Refining a minibinder against a fish C-type lectin domain

The starting design is a helical minibinder of 69 residues, and its target is a C-type lectin domain-containing protein from Percomorphaceae. Every structure and binding outcome here is computed, not measured.

Target sequence: MRVTSRFYSANISSRSWLKCCLLGCVLVPEVLKIGEVADGWRESLRYCRGENLDLVSMPSAQLGAQISRKVFEAKDDSLQEVWIGMRRSSQTGAWYWLNKAPVNDTNWKEGEPGMVDDGQCAIMSLENEDFGWSDEDCCKAARPVCYSDPILLPL

Starting design: QLADTLDELENGPDFKDGEQYMLVWAIIRWYLRNVKGMSLDELEEFEESDPSDEELEKIIKEFVKYARQ

The predicted pose of the binder on its target:
Amino acid sequence: MRVTSRFYSANISSRSWLKCCLLGCVLVPEVLKIGEVADGWRESLRYCRGENLDLVSMPSAQLGAQISRKVFEAKDDSLQEVWIGMRRSSQTGAWYWLNKAPVNDTNWKEGEPGMVDDGQCAIMSLENEDFGWSDEDCCKAARPVCYSDPILLPL
Amino acid sequence: QLADTLDELENGPDFKDGEQYMLVWAIIRWYLRNVKGMSLDELEEFEESDPSDEELEKIIKEFVKYARQ
Repeated sequence: MRVTSRFYSANISSRSWLKCCLLGCVLVPEVLKIGEVADGWRESLRYCRGENLDLVSMPSAQLGAQISRKVFEAKDDSLQEVWIGMRRSSQTGAWYWLNKAPVNDTNWKEGEPGMVDDGQCAIMSLENEDFGWSDEDCCKAARPVCYSDPILLPL
Repeated sequence: QLADTLDELENGPDFKDGEQYMLVWAIIRWYLRNVKGMSLDELEEFEESDPSDEELEKIIKEFVKYARQ
């Protein structure tokens, strides 16, 4: 005996989300937030998730440009860089987005990323409108960009 | 529709297809978090452990069984 319809209603607030996730629809993020406290990357991830958000994943050039522009326009003049939802695997050395989207349309600054190192994290520059990324020590204090990823379920 | 998608998941996702990999992870995160009761800290540790395709397939099969009853 299956309780499928009640389960999907009770455990997933939007049928359209599950259907889109399984069938490949596109959803648009509804929330974008710059955290006010500079902290390490892991602490920033935990901050975003505590707000029911995630560190921003920008797997496409179009989405990345839109998000980066909104962050640039919302920031104060002193904000020079922000944590994003990308880090290097300590096991494989490969960079990955937190939402596991393919790493294809990258925006690394020239000469980045550097050599493989355990636990390196991606930071995005707001110094100019290139919004280039660089690898950085995950313990560096920087403010996070959090968003509601339309692909991810609410955690 | 959903039944067809569950059959495809049970038969094994194509982990070389980037969109399928992303969607598999979205399902796994939801399942571990909401059905298996994994804390956010435990989920973070699991994500960082870089689980193998075989481990991900095992969890997906558990999800399919769960989704079917």

The binder's first helix leans on target Leu22. In its second helix, Tyr21, Met22 and Trp25 gather around target Lys100, while Ala26, Arg29, Trp30 and Arg33 follow the target's tail, from Ile151 to Leu155. Its third helix presents Glu44, Glu47 and Glu48 to a basic patch of target Arg42, Arg46, Arg49 and Arg87. Each mutant is built from, and compared with, the parent sequence, meaning the best design so far.

1. Once binder arginine 33 is changed to glutamate, predicted affinity is lower. Arg33 lies against target Leu155 and hydrogen bonds to its backbone, whereas the mutant has no reliable placement. Glutamate is shorter and cannot donate that bond, which may explain the loss. Arg33 stays.

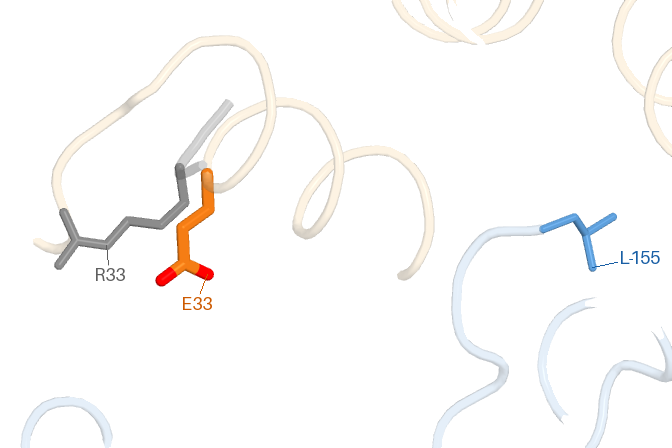
Arginine 33 to glutamate beside target Leu155, with the old side chain gray, the new one orange and the target blue. These views use one predicted model apiece and draw its polar contacts as dashes; a bond that most other predictions lack is treated as absent in the text.

2. The mutant with asparagine 34 to serine and glutamate 47 to aspartate is predicted to bind worse. In the parent sequence, Asn34 grazes target Pro154 and Glu47 forms a salt bridge with target Arg49. A shorter acid might not reach that arginine, but the mutant's position is uncertain and neither replacement is tested alone. Both are dropped.

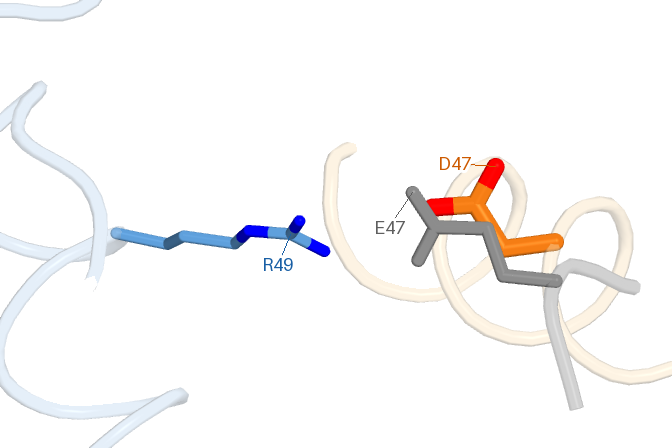
Glutamate 47 to aspartate, with target Arg49.

3. With leucine 6 to valine and leucine 9 to isoleucine, the modelled interaction is about as strong as before. In the first helix, binder Leu6 has no lasting contact and Leu9 only brushes target Leu22. The binder shifts and neither new residue holds a contact, so little seems to be at stake. The parent sequence stands.

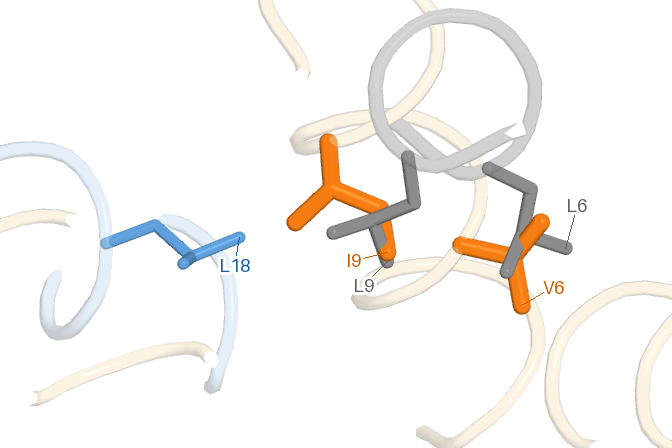
Leucine 6 to valine and leucine 9 to isoleucine near target Leu18, with the old binder laid onto the new pose.

4. Leucine 9 to phenylalanine with alanine 26 to leucine is a predicted setback. Binder Ala26 fits against target Ile151, and the mutant finds no convincing binding mode. Leucine may crowd the target's tail, although the bulkier residue at position 9 could also be responsible. Neither is kept.

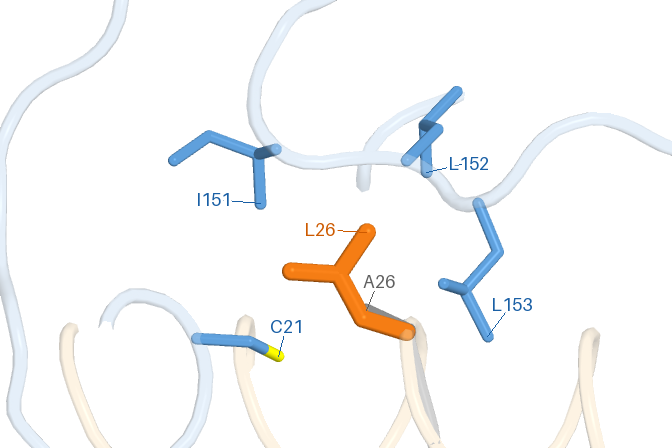
Alanine 26 to leucine, laid onto the earlier pose, with target Cys21, Ile151, Leu152 and Leu153.

5. In a word, the prediction for arginine 68 to lysine is neutral. Neither side chain holds onto the target from this spot in the fourth helix. The pose moves, bringing binder Ala26 against target Trp17 and binder Glu44 against target Arg42, without evident benefit. Arg68 remains.

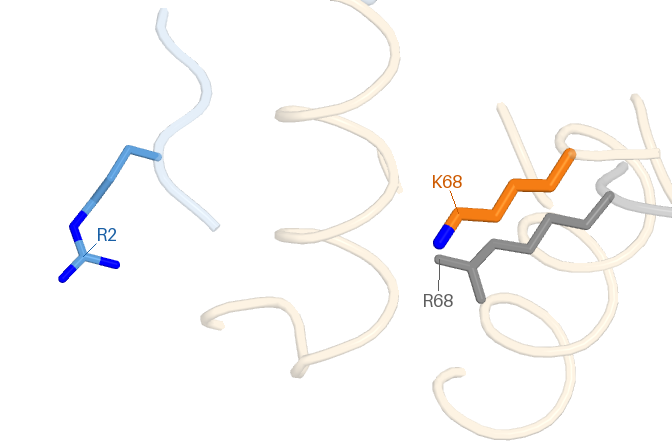
Arginine 68 to lysine, with target Arg2.

6. Once glutamate 44 is changed to aspartate, affinity is expected to be higher. Glu44 pairs with target Arg42 and Arg46; Asp44 pairs with Arg42 and Arg87 and still touches target Leu45. As the binder shifts, its Asp41 picks up target Arg46 and its Thr5 leaves target Leu22. The shorter acid seems to let the third helix spread its charges better across the patch. This mutant becomes the parent sequence.

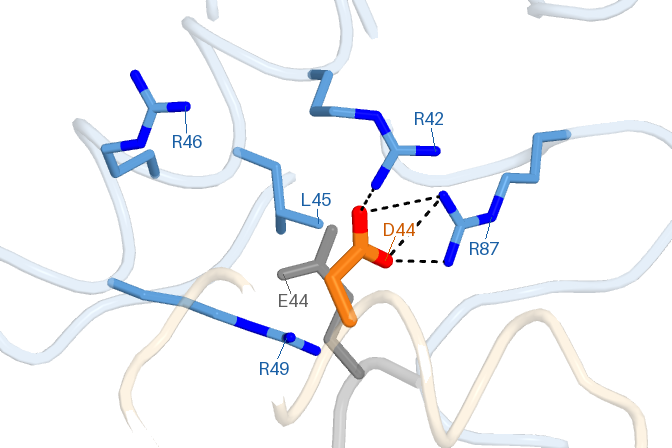
Glutamate 44 to aspartate among target Arg42, Leu45, Arg46 and Arg87.

7. The methionine 22 to phenylalanine mutant binds far worse, according to the prediction. Met22 nestles among target Lys100, Ala101 and Ile151, and with phenylalanine no dependable complex emerges. A flexible chain probably fits between these loops where a rigid ring cannot. Met22 is retained.

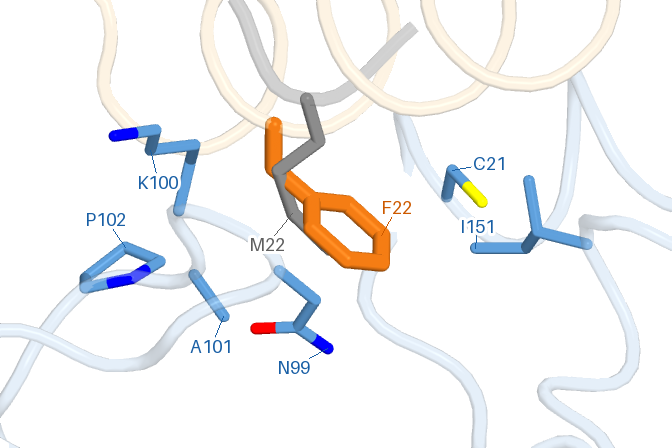
Methionine 22 to phenylalanine, with target Lys100, Ala101, Pro102 and Ile151.

8. Due to glycine 18 to alanine and glutamate 48 to aspartate, the modelled interaction is reinforced. Ala18 meets target Pro102, where glycine made no steady contact. Position 48 still rests on target Arg87, but trades a salt bridge to target Arg42 for one to Arg87 and gains a hydrogen bond to target Tyr96. The pose shifts, and binder Ser49 loses its backbone bond to target Gln91. Either the added methyl or the new polar network could account for the gain, and both replacements go forward.

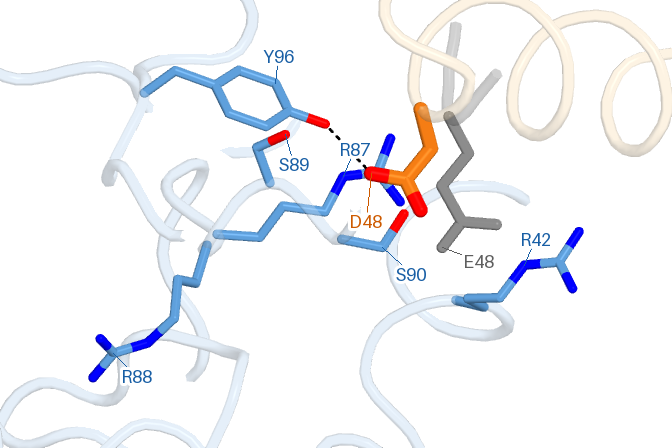
Glutamate 48 to aspartate, with target Arg42, Arg87 and Tyr96.

9. Glutamate 8 to glutamine with glutamate 45 to tryptophan is a predicted improvement. Position 8 has no stable contact before or after. At position 45, a salt bridge to target Arg42 gives way to packing against the same residue. Aromatic rings often pair well with arginine, but the mutant also sheds negative charge at both sites, so tryptophan cannot take sole credit. Both join the parent sequence.

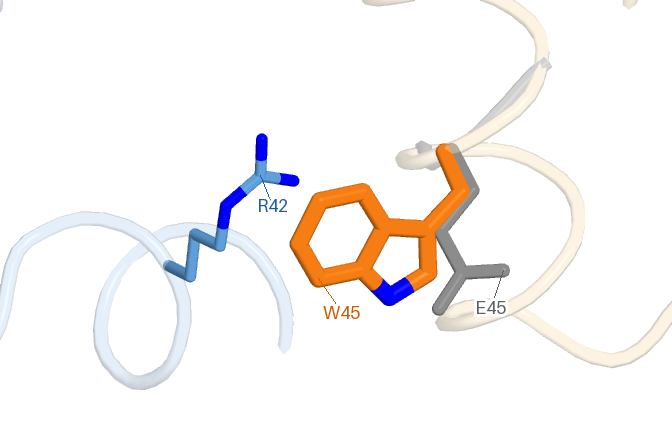
Glutamate 45 to tryptophan, with target Arg42.

10. Summed up in a word, the computed result of aspartate 48 to glutamine is worse. In the current parent sequence, Asp48 bridges target Arg42 and Arg87 and hydrogen bonds to target Tyr96. Gln48 keeps only the packing on Arg87, which suggests that the negative charge matters here. Asp48 stays.

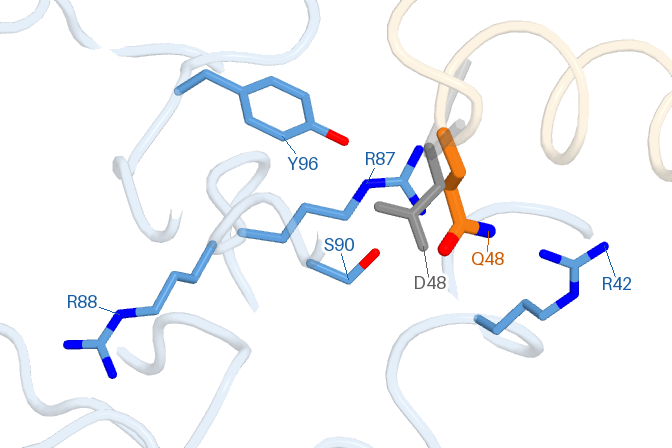
Aspartate 48 to glutamine, with target Arg42, Arg87 and Tyr96.

11. Once aspartate 44 is changed to tyrosine, predicted affinity falls. The ring contacts target Trp41, Arg42, Leu45 and Arg87 and hydrogen bonds to Arg87, but the aspartate's salt bridges are gone. Binder Asp41 gains a bridge to target Arg42, while binder Asp48 loses its own, along with its packing on Arg87. The broader contact apparently fails to repay those losses in this sequence, and the mutant is set aside.

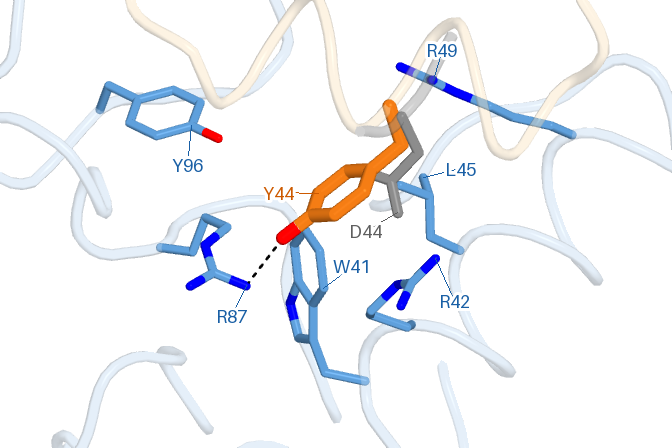
Aspartate 44 to tyrosine, with target Trp41, Arg42, Leu45 and Arg87.

12. The mutant with tyrosine 21 to leucine and glutamate 47 to proline is expected to bind far worse. Tyr21 rests on target Lys100 and Glu47 pairs with target Arg49; the mutant cannot be placed with confidence. Proline removes the charge and may distort the third helix, though losing the aromatic ring could contribute too. Both are discarded.

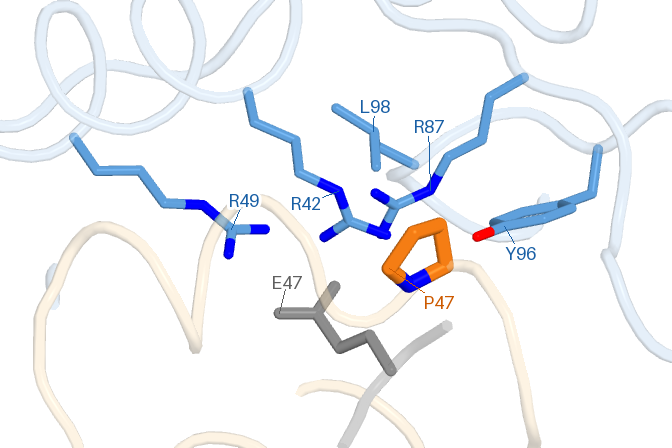
Glutamate 47 to proline, laid onto the earlier pose, with target Arg42, Arg49, Arg87 and Leu98.

13. Due to leucine 43 to isoleucine and aspartate 44 to glutamine, the modelled interaction is severely undermined. Leu43 sits against target Leu155, whereas Ile43 merely skims target Arg49. Gln44 touches target Arg42 and Leu45 but forms no salt bridges. The binder moves, and its Met22, Arg29 and Arg33 lose contacts with target Ile151, Leu98 and Leu155, respectively. A disturbance in the third helix thus seems to spread to the second, and neither replacement is kept.

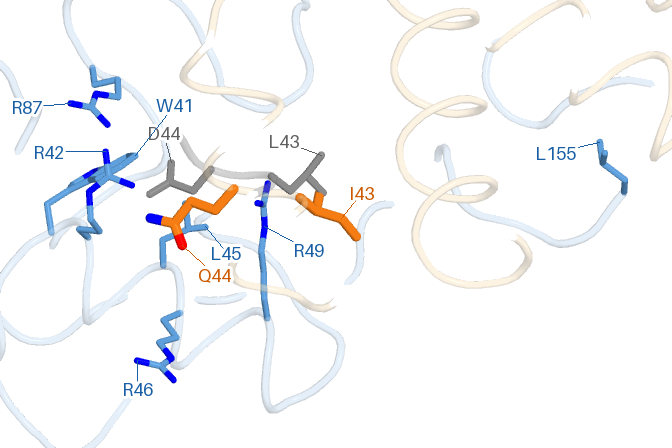
Leucine 43 to isoleucine and aspartate 44 to glutamine, with target Arg42, Leu45, Arg49, Arg87 and Leu155.

14. Aspartate 44 to tyrosine with tryptophan 45 to glutamate is predicted to be a wash. Tyr44 makes the same contacts as in mutant 11, and Glu45 gives up the tryptophan's hold on target Arg42. Binder Glu47 gains a backbone hydrogen bond to target Lys100, which binder Met22 no longer touches. Since Tyr44 alone fares worse, the preferred residue at 45 appears to depend on its neighbor, perhaps because glutamate restores the lost charge. The parent sequence is unchanged.

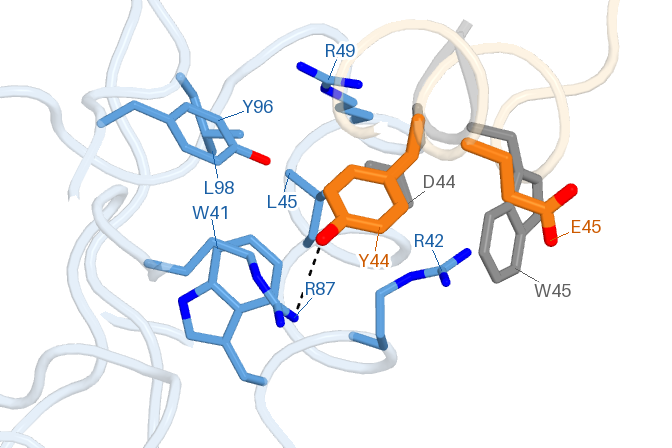
Aspartate 44 to tyrosine and tryptophan 45 to glutamate, with target Trp41, Arg42, Leu45 and Arg87.

15. The one-word forecast for glutamine 1 to tyrosine is worse. Neither residue engages the target steadily from the binder's N-terminus, so the contacts do not explain this result. Gln1 remains.

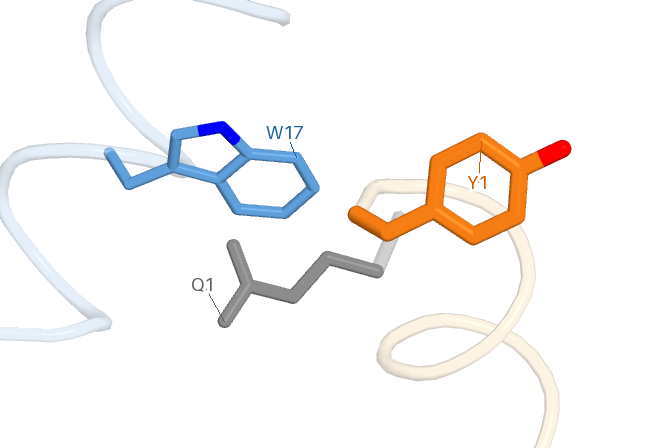
Glutamine 1 to tyrosine, with target Trp17.

16. Once glutamate 19 to tyrosine and aspartate 44 to glutamine are in the sequence, computed affinity is far lower. Position 19 goes from no firm contact to a glancing one with target Ser60, while Gln44 disengages altogether. In the shifted pose, binder Arg29, Trp45 and Asp48 lose contacts with target Leu98, Arg42 and Arg87, respectively. Gln44 is shared with mutant 13, making it the likelier cause, though it is not tested alone. Both are dropped.

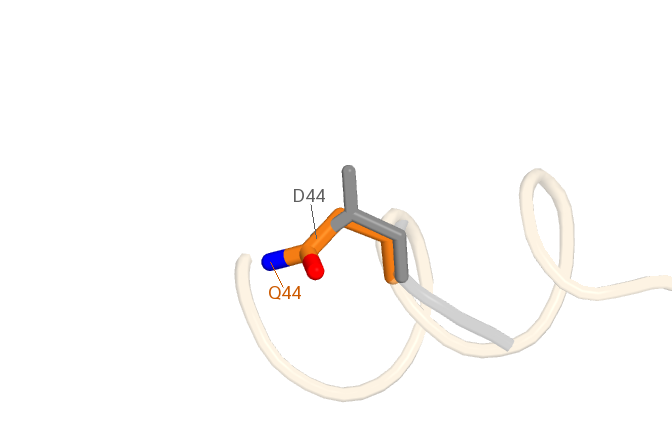
Aspartate 44 to glutamine, with the old binder laid onto the new pose.

17. The aspartate 41 to tyrosine mutant is predicted to bind less well. A salt bridge to target Arg46 becomes simple packing. Binder Phe63 and Tyr66 gain contacts with target Phe7 and Arg6, but these apparently do not make up for the charge pair. Asp41 stays.

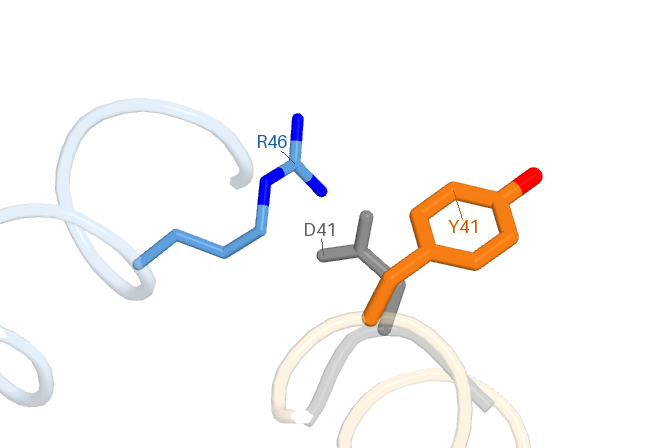
Aspartate 41 to tyrosine, with target Arg46.

The best design overall is mutant 9, which carries Gln8, Ala18, Asp44, Trp45 and Asp48. It is predicted to bind far better than the starting design, with a confidently modelled interface.

Final design: QLADTLDQLENGPDFKDAEQYMLVWAIIRWYLRNVKGMSLDELDWFEDSDPSDEELEKIIKEFVKYARQ

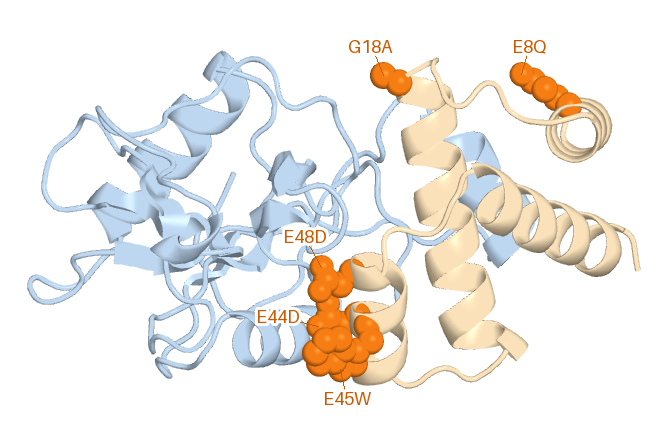
The final complex, with the target pale blue, the binder pale orange and the side chains that differ from the start as orange spheres.

Against this target, the predictions favor an acidic third helix facing the arginine patch: binder Asp41 for target Arg46, binder Glu47 for target Arg49, and short aspartates at 44 and 48 for target Arg42 and Arg87. Binder Trp45 packs against that patch, although its value seems to depend on position 44. The rest of the interface is largely packing, with binder Ala18 on target Pro102, the binder's aromatic Tyr21 and Trp25 on target Lys100, its flexible Met22 between the target's loops, and its Trp30, Arg33, Leu40 and Leu43 along the target's tail.

The predictions disfavor removing the charge at 41, 44 or 48 without compensation, reversing it at 33, or placing phenylalanine at 22. Extra bulk at 26 and aspartate or proline at 47 also look risky, though that evidence comes only from paired replacements.